# Swaps in a minibinder against diphosphoinositol-polyphosphate diphosphatase

The target is a bacterial diphosphoinositol-polyphosphate diphosphatase.

Target sequence: MVSEYFYQALGLTLLVVALGAGAAERDRRWGKRLEVKGAGNVHKVSDALYRSAQPSAEGFVAFKKLGIRTVINLRSFHSDRKKIGDTGLGYEHIYMKAWHAEDKEVVRFLQIVTDPKRQPVLVHCQHGSDRTGTMCAIYRVAVQGWTKAEAIREMKEGGYGFHKVFVNLERYIRKLDMKAIKKRGGLE

Starting binder: MSPELRRDARHLFPFAKHVFNLIPIEEMKPVKEFLKSELIEEGEPPAIPETLEAAYQEVLAKKRAQ

Predicted complex (target, then binder):
Amino acid sequence: MVSEYFYQALGLTLLVVALGAGAAERDRRWGKRLEVKGAGNVHKVSDALYRSAQPSAEGFVAFKKLGIRTVINLRSFHSDRKKIGDTGLGYEHIYMKAWHAEDKEVVRFLQIVTDPKRQPVLVHCQHGSDRTGTMCAIYRVAVQGWTKAEAIREMKEGGYGFHKVFVNLERYIRKLDMKAIKKRGGLE
Amino acid sequence: MSPELRRDARHLFPFAKHVFNLIPIEEMKPVKEFLKSELIEEGEPPAIPETLEAAYQEVLAKKRAQ
């Protein structure tokens, strides 16, 4: 039997499907969906930042053609090195557990995504939902000046597949000392 | 066990206990299976799924005692 947390995730999916033909319009600032051959759950967050599920080798070729310069992989194990091959994409592997975010992971992410020579950046995890959503929410606050509430709402409701059971990730964002993180990340 | 694995397990245990405490006893097993499939990446050492199971069993025992 499906739990309230799992059921809520499924229920949201079913509601969206049921209302798809006339669904309420997404906030225009939220990530814009793109179709990329070889990658799922692809959205443009800004001119500097894209998000996705883990691409196939074909997906990395497509991202290179789109002008992506640097890939950030948030998965703990499944390196992209073999799939990236000789595309020329820059590559950063920031090992992150979905059950526990750490400030050092965030600081490294912000250092990369705000470096003009590294942009545009693609960030991904397995599904592009939870770990990726956390980093993108932090980007909204630290780089674009959004409130934490606005960024968390996008993360949870933006159609990226965020699993509400990860209350730890939402709490991490709410408690994060943005001034300290921005200073360590070189933004201030 | 590596320091990284020990740290990962240390943080997983209280997270999982928190999730299980928030739900009714009859939902605990389906949620455990969901967390195994969606939380624990392929390639994690056995200590990680064992930690999830330990959290499940501890909360289950507490709920049955109530």

Every structure and binding verdict here comes from prediction, not measurement.

## Trial 1: R7K, F15Y, F34Y, E41P

Q: What do R7K, F15Y, F34Y and E41P do to the starting binder, the first baseline?

A: Predicted binding is greatly reduced, and the variant cannot be placed reliably. In the baseline, Arg7 pairs with target Glu102, Phe15 meets target Trp99, Phe166 and Asn168, Phe34 touches target His163, and Glu41 forms salt bridges with target Arg75 and Arg131. Proline removes that charge and may distort helix 2, but no swap is isolated.

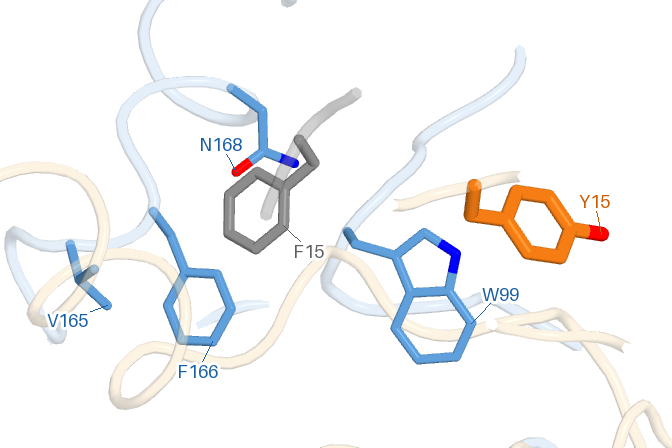
F15Y overlaid on the baseline pose, with the old side chain gray, the new one orange, and target Trp99, Val165, Phe166 and Asn168 blue. Throughout, dashed lines are the polar contacts of just the one model drawn; the text counts only contacts that most of the models share.

## Trial 2: E4K

Q: How does E4K fare alone?

A: It is predicted to be very harmful, leaving no dependable bound model. Binder Glu4, in helix 1, has no steady contact with the target, so contacts do not explain the cost of reversing its charge.

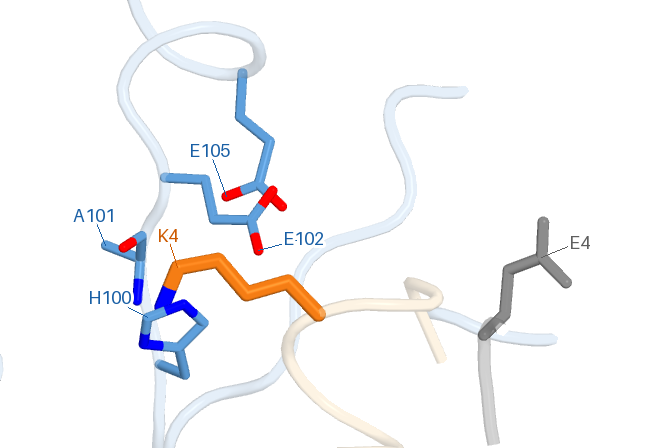
E4K overlaid on the baseline pose, with target His100, Ala101, Glu102 and Glu105.

## Trial 3: L12K, F15W, E38Q

Q: What follows from L12K, F15W and E38Q?

A: The set is computed to be highly unfavorable, and its placement is uncertain. Binder Leu12 and Phe15 both rest against target Trp99 in the baseline, while Glu38 only grazes target His127. A charged lysine or a larger ring may fit that hydrophobic patch poorly.

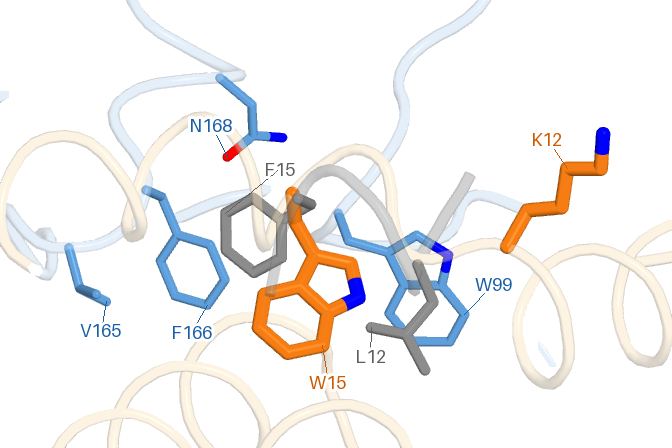
F15W and L12K overlaid on the baseline pose, with target Trp99, Val165, Phe166 and Asn168.

## Trial 4: E44S

Q: What does E44S do in the binder's loop?

A: Predicted binding is improved, and this becomes the baseline. Ser44 keeps the contact with target Phe77 but gives up the salt bridge to target Lys97. Binder Glu42 gains contacts with target Arg75 and the Ser76 backbone, and binder Pro45 reaches target Phe77. The smaller side chain may let its neighbors settle closer.

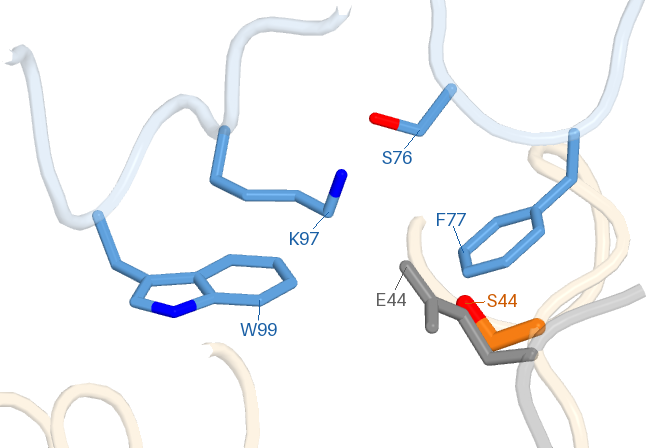
E44S with target Ser76, Phe77, Lys97 and Trp99.

## Trial 5: D8E, F15Y, E41Y

Q: How do D8E, F15Y and E41Y compare with the Ser44 baseline?

A: They sharply reduce predicted binding, and the binder shifts. Asp8 holds target Lys97 by a salt bridge and target Trp99 by a backbone hydrogen bond; the longer Glu8 only brushes them. Tyr41 trades hydrogen bonds with target Arg75 and Gln126 for packing against target Phe77 and His78. Tyr15 adds a hydrogen bond to the target's Val165 backbone, apparently too little compensation.

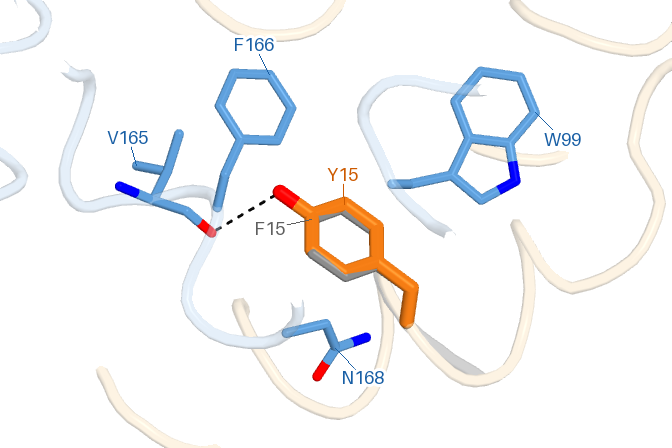
F15Y with target Trp99, Val165, Phe166 and Asn168, the old binder overlaid on the new pose.

## Trial 6: E4K, K29E, S44E

Q: What happens with E4K, K29E and S44E together?

A: Predicted binding is greatly improved, and all three carry forward. Glu44 regains the salt bridge to target Lys97 and touches target Phe77 and Trp99, while binder Leu22 reaches target Val167. Lys4 sits near target Lys97, a like charge, and Glu29 has no steady partner. Only K29E separates this design from trial 2, so it appears helpful alongside Lys4, although no direct contact explains why.

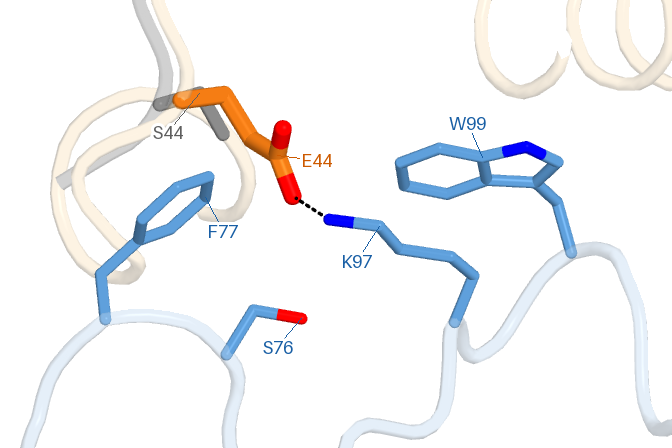
S44E with target Ser76, Phe77, Lys97 and Trp99.

## Trial 7: F15L, F34M, E38S, E44D

Q: How does this baseline respond to F15L, F34M, E38S and E44D?

A: The swaps are predicted to be very harmful, and no trustworthy pose emerges. They remove aromatic rings facing target Trp99, His163, Val165 and Phe166, and shorten the side chains reaching target His127 and Lys97. Lost bulk and lost reach are both plausible causes.

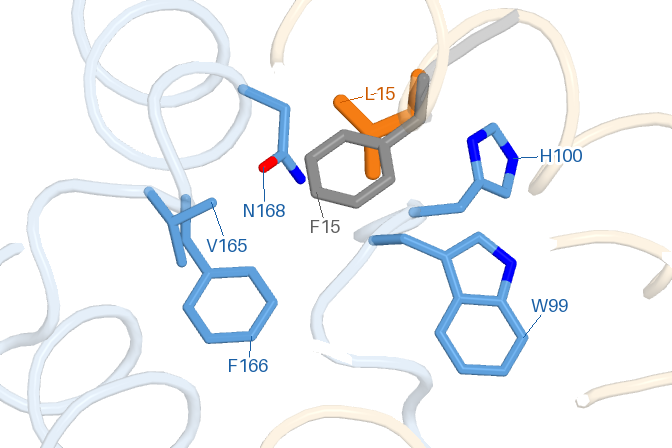
F15L overlaid on the baseline pose, with target Trp99, His100, Val165, Phe166 and Asn168.

## Trial 8: R7N, F15Y, E38Y, E41S

Q: What is the effect of R7N, F15Y, E38Y and E41S?

A: Predicted binding is reduced. Asn7 loses the salt bridge to target Glu102, Ser41 loses the backbone hydrogen bond to target His78, and binder Glu42 loosens from target Arg75 and Ser76. Tyr15 again bonds to the target's Val165 backbone, and Tyr38 exchanges a hydrogen bond to target His127 for broader packing. The polar losses may outweigh these gains.

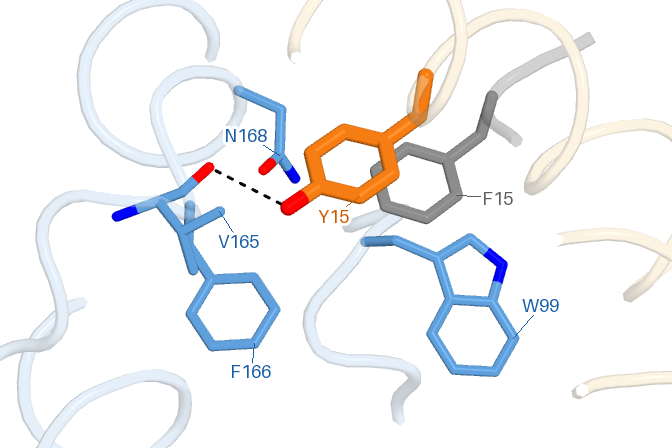
F15Y with target Trp99, Val165, Phe166 and Asn168.

## Trial 9: E27Q

Q: What comes of E27Q, which removes a charge from helix 2?

A: This swap is computed to be strongly unfavorable. Neither side chain steadily touches the target. Binder Leu22 loses contact with target Val167, but the link to the swap is unclear.

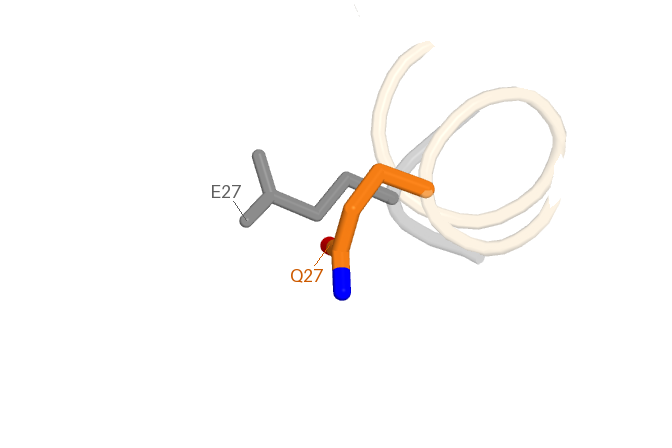
E27Q, with no target residue near enough to draw.

## Trial 10: L35I, E38N, P45V

Q: Where do L35I, E38N and P45V lead?

A: To a large reduction in predicted binding. Leu35 lies against target Val165 and Phe166, whereas Ile35, branched nearer the backbone, holds neither. Asn38 touches target His127 without the former hydrogen bond, and Val45 loses proline's contact with target Phe77. New packing by binder Leu5 and Leu39 seems not to make up the difference.

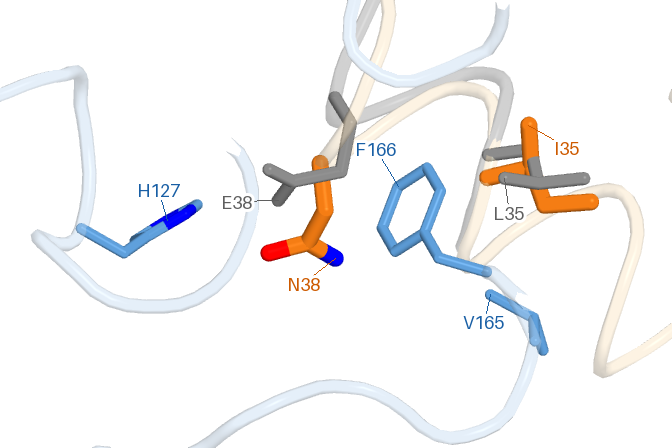
E38N and L35I with target His127, Val165 and Phe166.

## Trial 11: A47V

Q: How does A47V, in helix 3, fare?

A: It is predicted to be very harmful, though neither residue has a steady target partner. Binder Glu42 loses its salt bridge to target Arg75, while binder Glu41 gains one to target Arg131 and loses its backbone bond to target His78. The bulkier valine may rearrange this region indirectly.

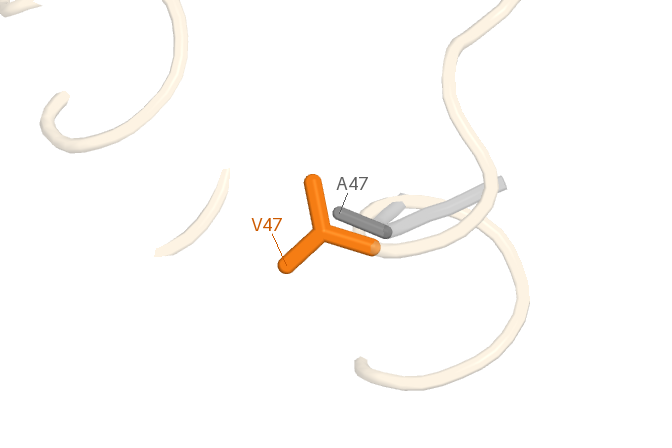
A47V, the old binder overlaid on the new pose, with no target residue near enough to draw.

## Trial 12: L12Y, L22Q, E41D, E42Q

Q: What do L12Y, L22Q, E41D and E42Q change?

A: Predicted binding is much reduced. Gln42 hydrogen-bonds to target Gln126 and Arg131 but, being neutral, cannot keep the salt bridges to target Arg75 and Arg131. Asp41 makes only glancing contact, and Gln22 leaves target Val167. Tyr12 still meets target Trp99, but binder Asp8 loses its backbone bond there. Any of these losses could contribute.

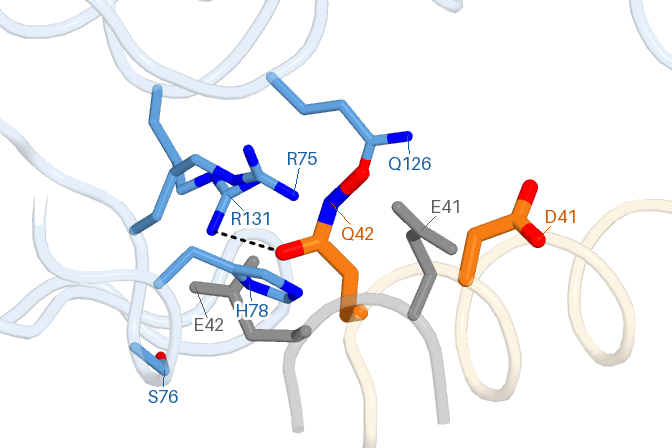
E42Q and E41D with target Arg75, Ser76, His78, Gln126 and Arg131.

## Trial 13: P14A, E27Q, A47V, P49L

Q: What results from combining P14A, E27Q, A47V and P49L?

A: The combination is computed to be favorable and becomes the baseline. None of these positions steadily contacts the target before or after. Replacing prolines in helices 1 and 3 may steady the fold, but neither swap is tested alone. E27Q and A47V are each predicted to be harmful singly, so their effects seem to depend on context.

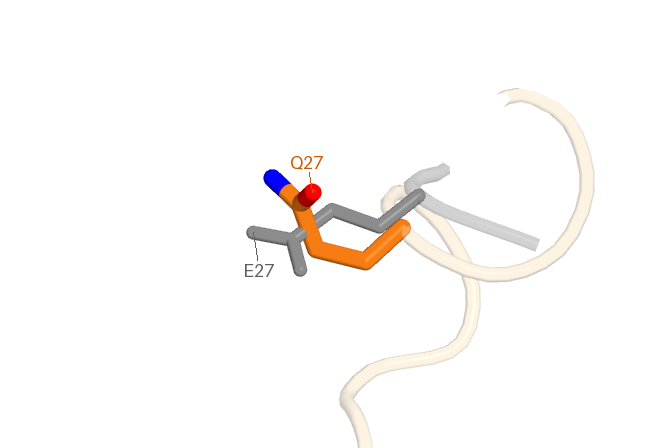
E27Q, with no target residue within drawing range.

## Trial 14: E38Q

Q: What does E38Q do by itself?

A: Predicted binding is essentially unchanged, and the baseline keeps Glu38. Gln38 loses the hydrogen bond to target His127, while binder Glu41 gains bonds to target Gln126 and His127, which may offset the loss.

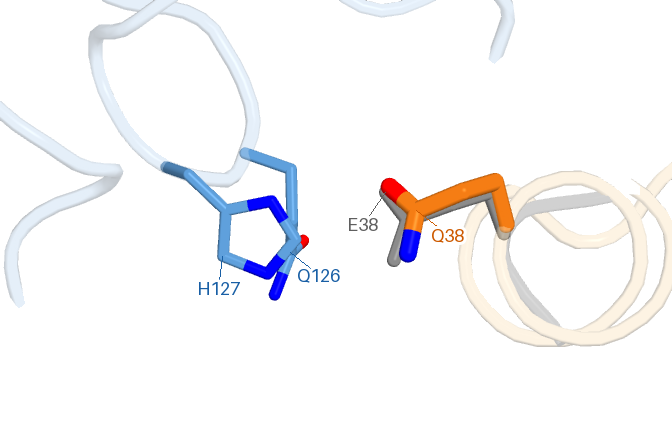
E38Q with target Gln126 and His127.

## Trial 15: F34Y, E41D, E44D

Q: How do F34Y, E41D and E44D fare?

A: They are computed to be highly unfavorable, and the pose moves. Tyr34 gains a hydrogen bond to target His163 but leaves target Val165. Asp41 holds target His78 without the backbone bond to target Arg75, and Asp44 touches target Phe77 instead of Lys97 and Trp99. The aspartates keep the charge but may lack the reach.

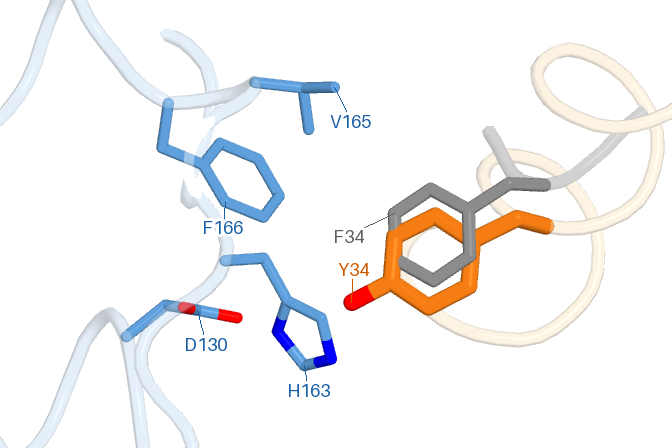
F34Y with target Asp130, His163, Val165 and Phe166.

## Trial 16: L12F, F34M, L35F, E41I

Q: What happens with L12F, F34M, L35F and E41I?

A: The set is predicted to be harmful. Phe12 still meets target Trp99. Met34 and Phe35 keep target Val165 but lose target His163 and Phe166, respectively. Ile41 retains the backbone bond to target His78, though not to Arg75, and binder Asp8 loses its salt bridge and backbone bond. Shape may matter here as much as hydrophobicity.

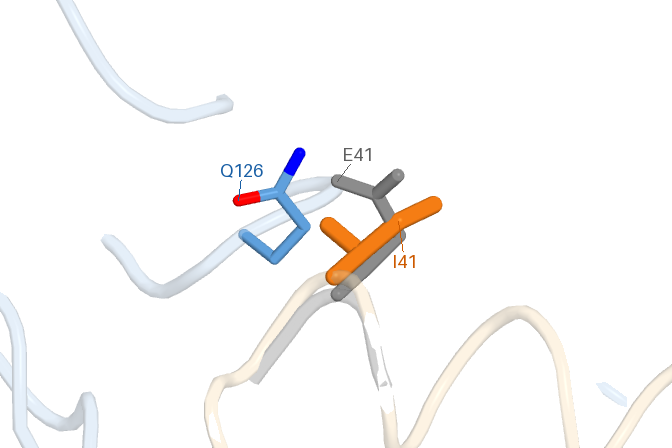
E41I with target Gln126.

## The final design

The best design comes from trial 13. It carries E4K, P14A, E27Q, K29E, A47V and P49L, and its predicted binding is greatly improved over the start, with a confidently modelled interface.

Final sequence: MSPKLRRDARHLFAFAKHVFNLIPIEQMEPVKEFLKSELIEEGEPPVILETLEAAYQEVLAKKRAQ

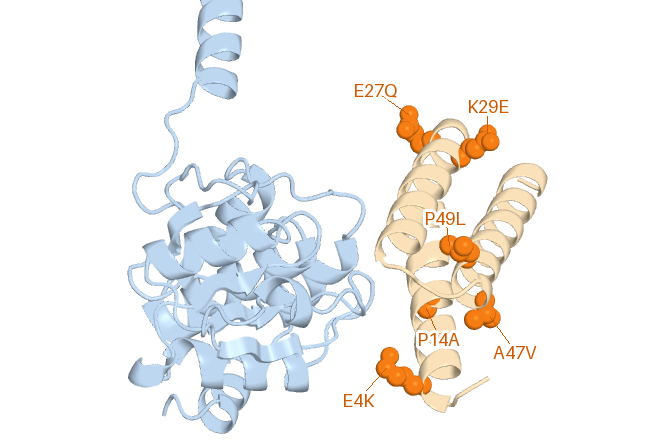
The final complex, with the target pale blue, the binder pale orange and side chains that differ from the start as orange spheres.

## What this target wants

The predictions favor hydrophobic cover for target Trp99, from binder Leu12, Phe15, Leu39 and Ile48, and for the target's His163 to Asn168 stretch, from binder Phe15, Val19, Leu22, Phe34 and Leu35. They also favor acids facing the target's basic residues: Asp8 and Glu44 for target Lys97, and Glu42 for target Arg75 and Arg131. Binder Glu41 contributes through its backbone. Serine can serve at binder position 44, and glutamine is predicted to be harmless at 38.

The predictions disfavor variants that reshape the hydrophobic contacts, shorten interface glutamates to aspartate or neutralize binder Glu42, although these swaps all come in groups. Positions without target contacts also sway predicted binding in both directions, so swaps there are best judged in the full sequence.